Q: What is the target, and where does the antibody sit on it?

A: It is a YhcH/YjgK/YiaL family protein from Succinivibrionaceae. The site spans strands and loops, mixing charged, polar and hydrophobic side chains. All structures and binding effects here are computed, not measured.

Q: The target sequence is: MFASNIALAKKYDYLAEKFTKAYDWLANNDVTKMEDGRYDICDGVFALVQRYTTMPFEKARFEAHNDYFDIQYIAEGEESFGVALRSDCEVEEEKLENDCIFFKAPKFYTPVNLKKGDFVVVPPEEVHQPRAAYQGKEMPVVKVVVKVAVK

The starting antibody Fv is: VH: QVQLQQSGAEVKKPGESLKISCKGSGYNPTHVYIGWVRQMPGKGLEWMGIIYTEDSDTRYSPSFQGQVTISADKSISTAYMQWSSLKASDTAMYYCARAINTYYSGYGPLEYIYLAIWGQGTMVTVSS VL: DIQMTQSPSTLSASVGDRVTITCRASQSIDYLVAWYQQKPGKAPKLLIYQVSTLKSGVPSRFSGSESGTEFTLTISSLQPDDFATYYCQQYYSPNTTFGQGTKLEIK

Co-folded model of the target and the binder:
């Protein structure tokens, strides 16, 4: 998500080269012809190619990560992607071995509707809700989650 | 195009050792996860364990911990299962499978595993 | 351990029928369910993962759904090639588990 708080504006500027490599990889690879799985990009940057069917909003969980940014890119299909400030959310479940924390659905969140070619960038300070059906229409999606290490 | 070729059927006696193989093709050998499943005659599927072939990181089902050894040689794209002393109750079909590990937008190296591509199986018969 | 209780154990049906096979998880497992088809003498084959996502090449007559901890495989119009044994799998926990299987037989 490019929308954020001004207090975070410069916090991660040192990652610019990693993001450039991530975006170059997304632009230069047709992931619709690639198998699901992990693909290394460079040190601290890798892609997860995923296929799934979007689900009803109520079933899609809110999550955040401590050690990585997410770049979530839609290569095929459509989804609704919720975003909220992490400090406004209540933790529901922690899976710290997988760098994943789940949150109760927040009272306030911003839906971002994504189609082929669209992406969002999610820092550790934001909670996101992937995989929700856009306009209630469940459909197949090809997604790439590029993980960019904070360190 | 991804294929898993398992070693041939084995007939053994109780107490003998055995090592069976699962060779992959059609893949870059990095980031390969191989799971193992047992199926006793006329029975269902049982999870045995998984290996990440790049660094040999391994996790066993509690039911099989200490009963078998899972290993790999990434240089030849091959995973192995080994018994030091077979029992008659080890008579079964043993499948290897290419595993995919994804969980939401996270990554679980030996977790959240479904089995995308299966080998043809190795029948192991242990009888006196 | 998370138990997957699969039903029925055996199901008889005719070509053209709509059939359903159910797995019930002993706890919440999110959407981390896969379905496999196994024909006699053959290895299992992945049909569906993440409850409802079809593996590439699987016919659209196969579908998956969930309600709470109950997961369902549906074949909308049974074909001759569909007579097989079907297994569900939860992969929410590190110790993944399979259902005991449902044998789908020709009536």
């Amino acid at each position: 998500m490019f929308a954020s708080n001004i207090a975070l504006a410069k916090k991660y500027d040192y990652l610019a080269e990693k993001f450039t490599k991530a975006y170059d990889w997304l632009a230069n690879n047709d992931v619709t012809k690639m198998e699901d799985g992990r693909y290394d990009i460079c040190d601290g940057v890798f892609a997860l190619v995923q296929r799934y069917t979007t689900m009803p909003f109520e079933k899609a969980r809110f999550e955040a990560h401590n050690d990585y940014f997410d770049i979530q890119y839609i290569a095929e299909g459509e989804e609704s992607f919720g975003v909220a400030l992490r400090s406004d959310c209540e933790v529901e479940e922690e899976k710290l071995e997988n760098d994943c924390i789940f949150f109760k659905a927040p009272k306030f969140y911003t839906p971002v509707n994504l189609k082929k070619g669209d992406f969002v960038v999610v820092p550790p300070e934001e909670v996101h809700q992937p995989r929700a059906a856009y306009q209630g229409k469940e459909m197949p999606v090809v997604k790439v989650v590029v993980k960019v290490a904070v360190k | 195009q991804v294929q898993l070729q398992q070693s041939g059927a084995e007939v053994k006696k109780p107490g003998e050792s055995l090592k069976i193989s699962c060779k992959g093709s059609g893949y870059n050998p990095t980031h390969v996860y191989i799971g193992w499943v047992r199926q006793m005659p006329g029975k269902g599927l049982e999870w045995m364990g998984i290996i990440y072939t790049e660094d040999s990181d391994t996790r066993y089902s509690p039911s099989f911990q200490g009963q078998v050894t899972i290993s790999a040689d990434k240089s030849i794209s091959t995973a192995y299962m080994q018994w030091s002393s077979l029992k008659a109750s080890d008579t079964a079909m043993y499948y290897c499978a290419r595993a995919i590990n994804t969980y939401y937008s996270g990554y679980g190296p030996l977790e959240y595993i479904y089995l995308a591509i299966w080998g043809q199986g190795t029948m192991v018969t242990v009888s006196s | 351990d998370i138990q997957m209780t699969q039903s029925p154990s055996t199901l008889s049906a005719s070509v053209g029928d709509r059939v359903t096979i159910t797995c019930r998880a002993s706890q919440s497992i999110d959407y981390l369910v896969a379905w496999y088809q196994q024909k006699p003498g053959k290895a299992p084959k992945l049909l569906i993962y993440q409850v409802s996502t079809l593996k590439s090449g699987v016919p659209s007559r196969f579908s998956g759904s969930e309600s709470g901890t109950e997961f369902t495989l549906t074949i909308s119009s049974l074909q001759p090639d569909d007579f097989a044994t079907y297994y569900c799998q939860q992969y929410y926990s590190p110790n993944t588990t399979f259902g005991q299987g449902t044998k789908l037989e020709i009536k």

How are residues labelled?

A: H: and L: mark the antibody's heavy and light chains; target residues have no prefix. Numbering is sequential along each chain.

Q: The first round is H:Y103R, in CDR-H3, where the tyrosine rests against Lys95 and Phe102. Is that neutral for binding?

A: No, it's predicted to be very detrimental. The variant cannot be placed reliably. A ring probably suits Phe102 and the hydrocarbon stem of Lys95, whose charge could repel arginine.

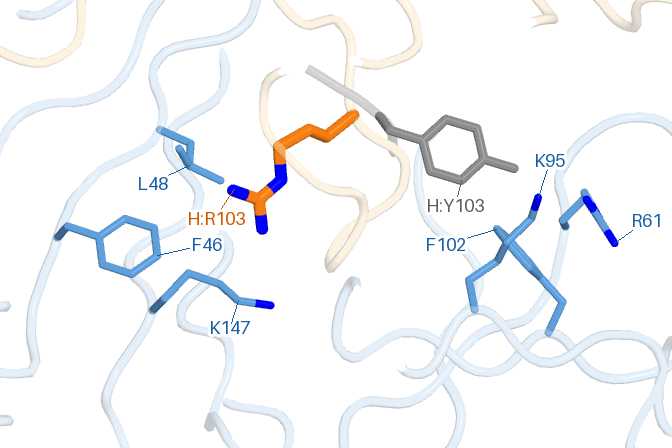
H:Y103R near Lys95 and Phe102, with the old side chain gray, the new one orange and target residues blue. The close-ups each come from a single predicted structure, whose polar contacts are dashed; the description keeps to bonds found in a majority of the models.

Q: In CDR-H1, H:His31 lies against Arg38 and Asp40, hydrogen-bonding to the latter. Is binding impaired by H:H31R?

A: Yes, predicted binding is impaired. Arginine forms a salt bridge with Asp40 but brings positive charge beside Arg38, which may outweigh the gain.

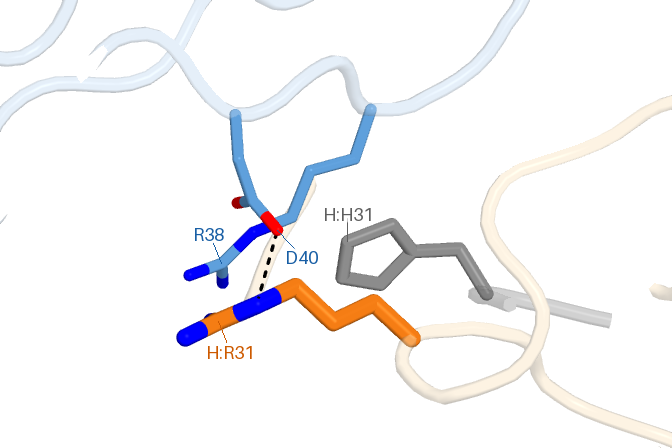
H:H31R beside Arg38 and Asp40.

Q: H:Tyr27 grazes Glu35, and H:Tyr103 meets Lys95 and Phe102. What happens with H:Y27T plus H:Y103T?

A: Modelled binding gets weaker. H:Thr27 has no stable contact, and H:Thr103 only brushes Gln50. Losing the ring at H:103 would fit the first round, but either replacement could contribute.

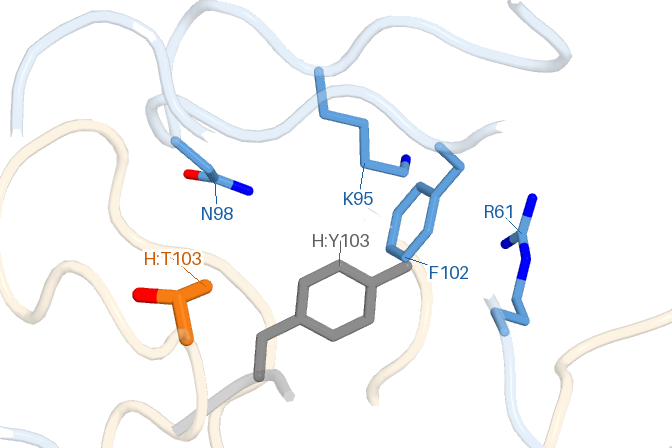
H:Y103T with Lys95, Asn98 and Phe102.

Q: H:Tyr107, in CDR-H3, leans on Arg38. Does the H:Y107R variant bind more tightly than the current lead?

A: No, binding is predicted to be weaker, and its placement is uncertain. Swapping a ring for a positive charge next to Arg38 is plausibly unfavorable.

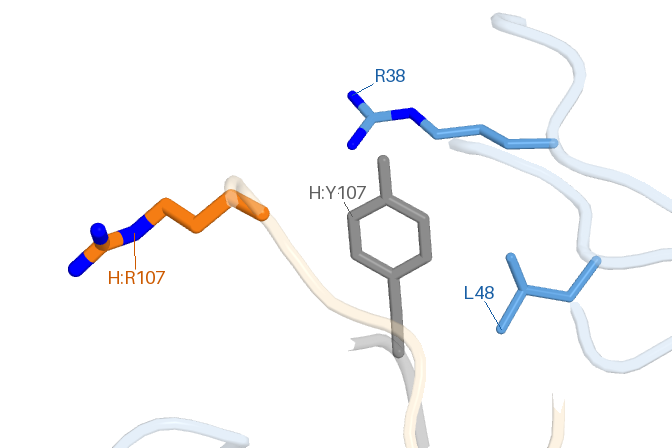
H:Y107R laid onto the earlier design's pose, with Arg38 and Leu48.

Q: Framework residue L:Tyr49 hydrogen-bonds to Asp36 and touches Arg51. Is L:Y49A a neutral change?

A: Yes, roughly neutral in the prediction, so the starting design remains the current lead. Alanine loses both contacts, but L:Gln50 gains a hydrogen bond to the Arg51 backbone, perhaps compensating.

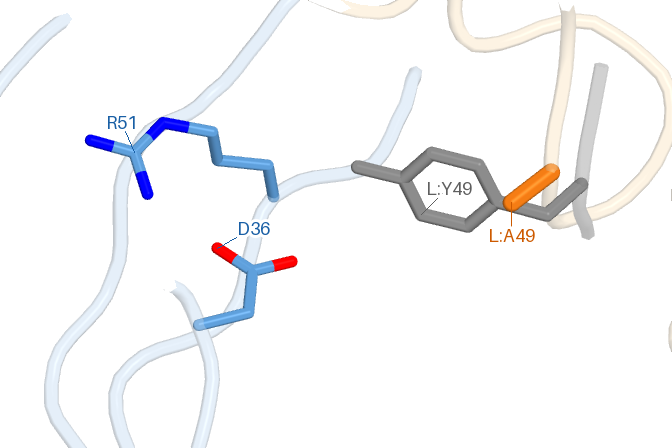
L:Y49A near Asp36 and Arg51.

Q: The next round pairs H:Y107M, at the Arg38 contact, with L:T53I in CDR-L2, where threonine touches Tyr52 and hydrogen-bonds to the target's Thr53 backbone. Is binding impaired?

A: Yes, severely, according to the model, which settles on no dependable arrangement. Methionine lacks the ring and isoleucine the hydroxyl; either loss could matter.

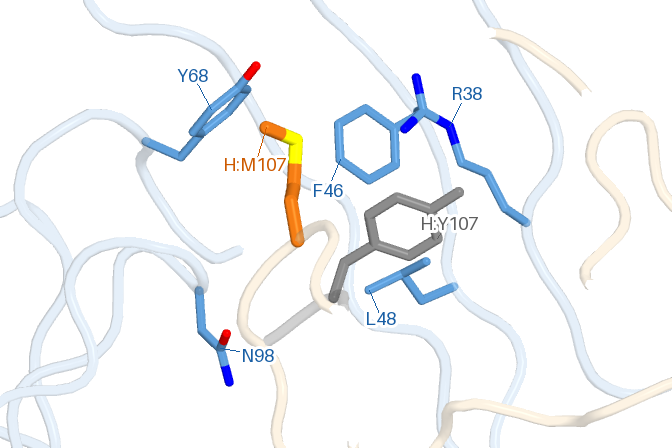
H:Y107M with Arg38, Phe46 and Leu48.

Q: H:Tyr114, in CDR-H3, hydrogen-bonds to Asp36. What happens if we go with H:Y114P?

A: Binding is expected to weaken, and the new contacts are unclear. Proline removes the hydroxyl and also restricts the backbone, possibly distorting the loop.

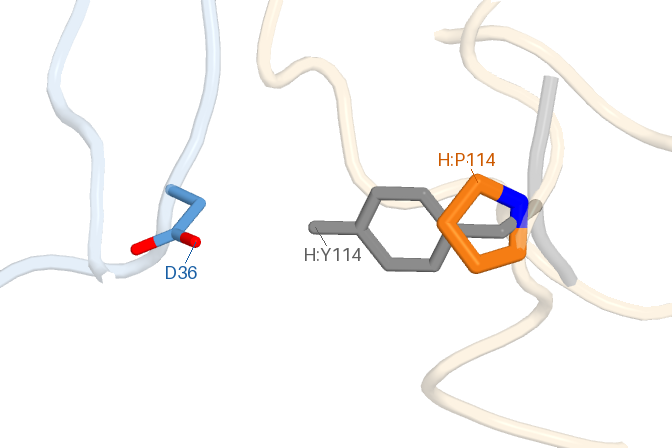
H:Y114P near Asp36.

Q: H:Thr30 has no lasting target contact, while L:Thr53 meets Tyr52 and the Thr53 backbone. Does H:T30D with L:T53S bind more tightly than the current lead?

A: Yes, it is predicted to, and both replacements carry forward. H:Asp30 makes a backbone-to-backbone hydrogen bond with Arg38, despite sitting near the like-charged Asp40. L:Ser53 keeps threonine's contacts, while H:Tyr114 loses its bond to Asp36. This round alone cannot divide the credit.

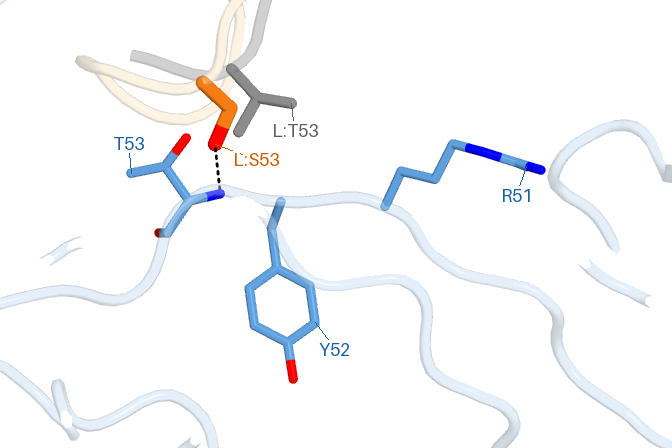
L:T53S beside the target's Arg51, Tyr52 and Thr53.

Q: Next door, L:Ser52 just reaches the target's Thr53. Is L:S52N neutral?

A: No, it's computed to be beneficial, and it joins the current lead. Asparagine settles against Thr53, probably helped by its longer reach. Elsewhere, H:Asp30 meets Tyr39 and H:Glu111 hydrogen-bonds to Asn98, while H:Tyr104 loses packing against Arg61 and Glu63.

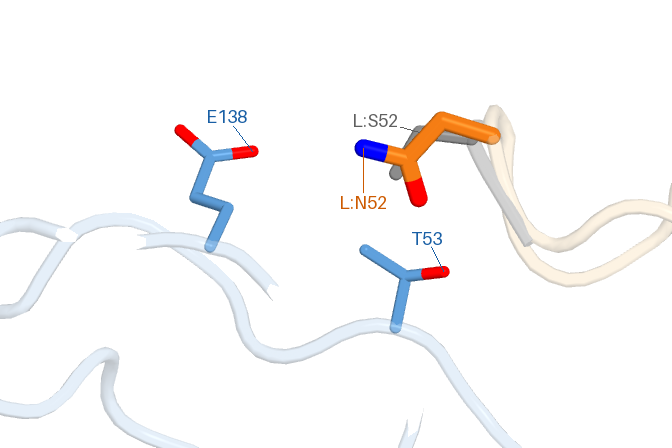
L:S52N with the target's Thr53 and Glu138.

Q: H:Tyr107 now hydrogen-bonds to Arg38 and nestles against it, Phe46 and Leu48. Is binding impaired by H:Y107V?

A: Yes, in the model it is. Valine contacts Phe46, Tyr68 and Lys147, and its backbone bonds to that of Asn98. It seems too short to span Arg38 and the hydrophobic patch as tyrosine does.

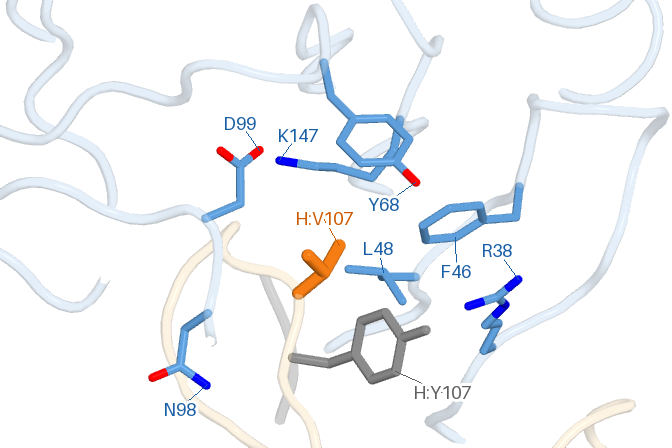
H:Y107V among Arg38, Phe46, Leu48, Tyr68 and Lys147.

Q: H:Ser105, in CDR-H3, hydrogen-bonds to Glu63, Gln72 and His128, and through its backbone to Glu63 and Lys147. What happens with H:S105T?

A: Predicted binding gets much weaker. Threonine loses that network and only skims Leu48, Asn98 and Lys147. It still has a hydroxyl, so the likely problem is fitting its methyl branch into this polar pocket.

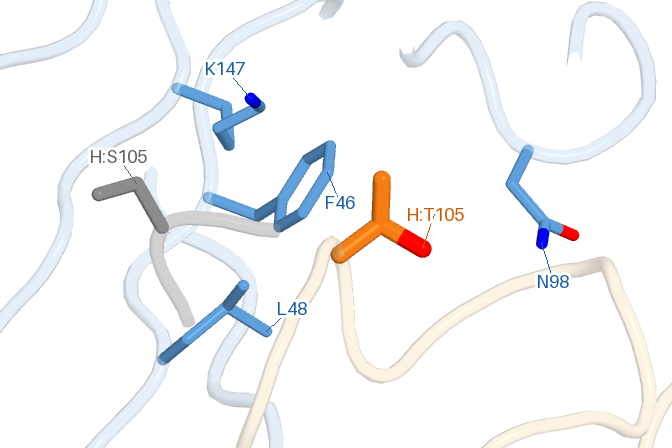
H:S105T with the old binder laid onto the new pose, near Leu48, Asn98 and Lys147.

Q: H:Asn28 lightly touches Met34 and Tyr39, and L:Asp30, in CDR-L1, forms a salt bridge with Arg61. Does H:N28P plus L:D30T bind more tightly than the current lead?

A: No, computed binding is far weaker. Neither new residue holds a contact, and H:Asp30 loses its hold on Arg38, Tyr39 and Asp40. Proline may reshape CDR-H1, the lost salt bridge may be costly, or both.

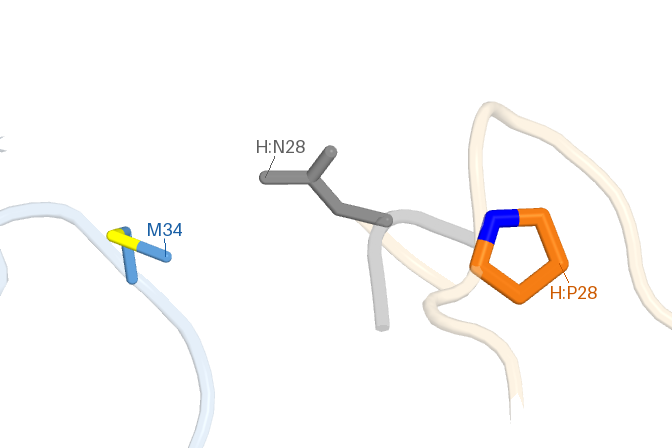
H:N28P near Met34.

Q: L:S53T restores the original threonine where serine meets Tyr52 and the Thr53 backbone. Is that neutral?

A: No, it's predicted to be strongly detrimental, so serine itself matters in the current lead. Threonine makes the same local contacts, which leaves the drop unexplained there. Several heavy-chain contacts disappear, including H:Tyr104's backbone bond to Arg131, so the methyl may alter how the antibody sits.

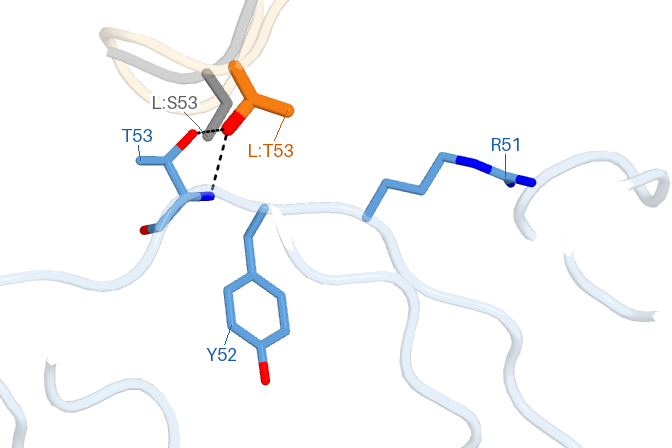
L:S53T beside the target's Arg51, Tyr52 and Thr53.

Q: Back at H:Ser105, with its bonds to Glu63, Gln72, His128 and Lys147, is binding impaired by H:S105D?

A: Yes, modelled binding is impaired. Aspartate keeps much of the network and adds a salt bridge with Lys143, but lies close to Glu63 and Asp70. Repulsion from those acids probably outweighs the new attraction. H:Asp30 also loses contacts.

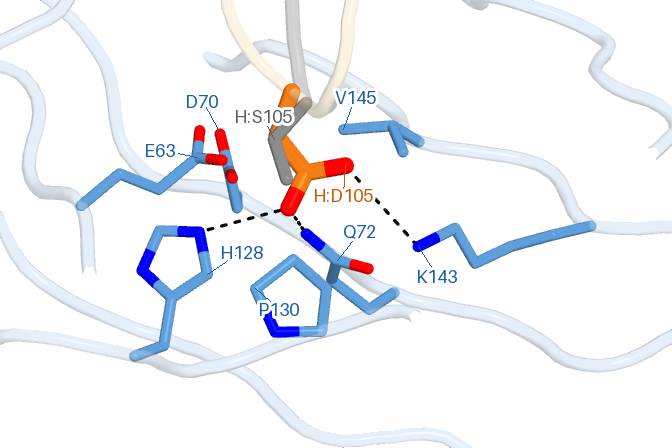
H:S105D among Glu63, Asp70, Gln72, His128 and Lys143.

Q: H:Thr102 sits against Leu48 and Gln50, and H:Tyr107 against Arg38, Phe46 and Leu48. What happens with H:T102M plus H:Y107R?

A: Binding is expected to get much weaker. The antibody shifts, methionine scarcely reaches Gln50, and arginine finds no stable partner. H:Y107R is unfavorable alone in the starting design, so it likely contributes; methionine's share is unknown.

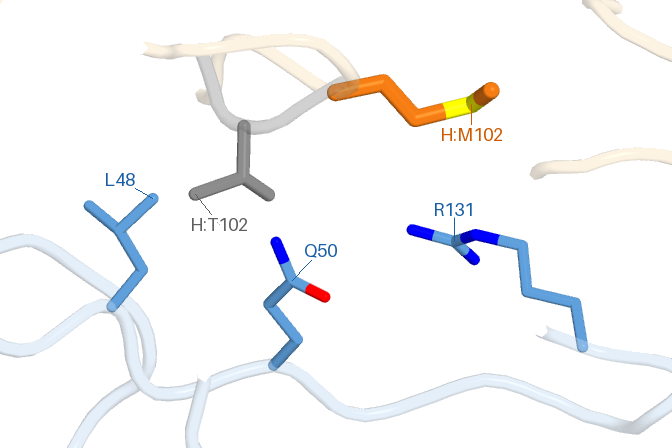
H:T102M with Leu48, Gln50 and Arg131.

Q: Which design comes out best overall?

A: The one carrying H:T30D, L:S52N and L:T53S, with a confidently modelled interface and far better predicted binding than the start. Its sequence is: VH: QVQLQQSGAEVKKPGESLKISCKGSGYNPDHVYIGWVRQMPGKGLEWMGIIYTEDSDTRYSPSFQGQVTISADKSISTAYMQWSSLKASDTAMYYCARAINTYYSGYGPLEYIYLAIWGQGTMVTVSS VL: DIQMTQSPSTLSASVGDRVTITCRASQSIDYLVAWYQQKPGKAPKLLIYQVNSLKSGVPSRFSGSESGTEFTLTISSLQPDDFATYYCQQYYSPNTTFGQGTKLEIK

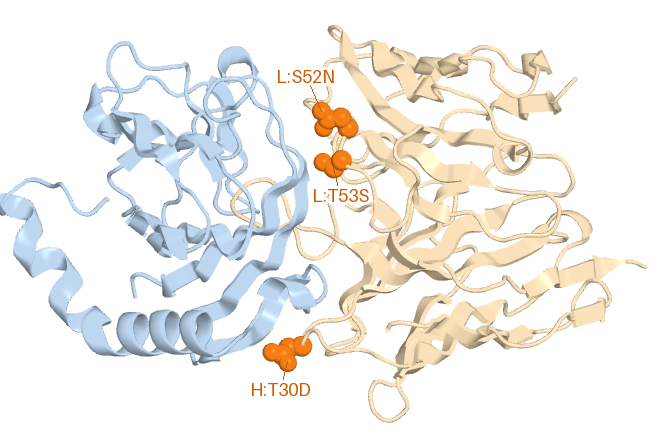
The whole final complex, with the target pale blue, the binder pale orange and side chains that differ from the start as orange spheres.

Q: So what does this target want from a binder?

A: The predictions favor a CDR-H3 with tyrosine at H:103 against Lys95 and Phe102, tyrosine at H:107 across Arg38, Phe46 and Leu48, and a small, uncharged serine at H:105 in the pocket by Glu63. In CDR-L2, they favor asparagine at L:52 and serine at L:53, against the target's Tyr52 and Thr53.

In CDR-H1, histidine at H:31 suits the mixed charges of Arg38 and Asp40. The backbone contact of H:Asp30 and the salt bridge from L:Asp30 to Arg61 look worth keeping, though neither residue is changed alone. L:Tyr49 appears dispensable, at least in the starting design.

The predictions argue against arginine near Arg38 or Lys95, an acid at H:105, and proline at H:114. They also disfavor threonine at H:105 or L:53, where a single extra methyl group carries a large computed cost.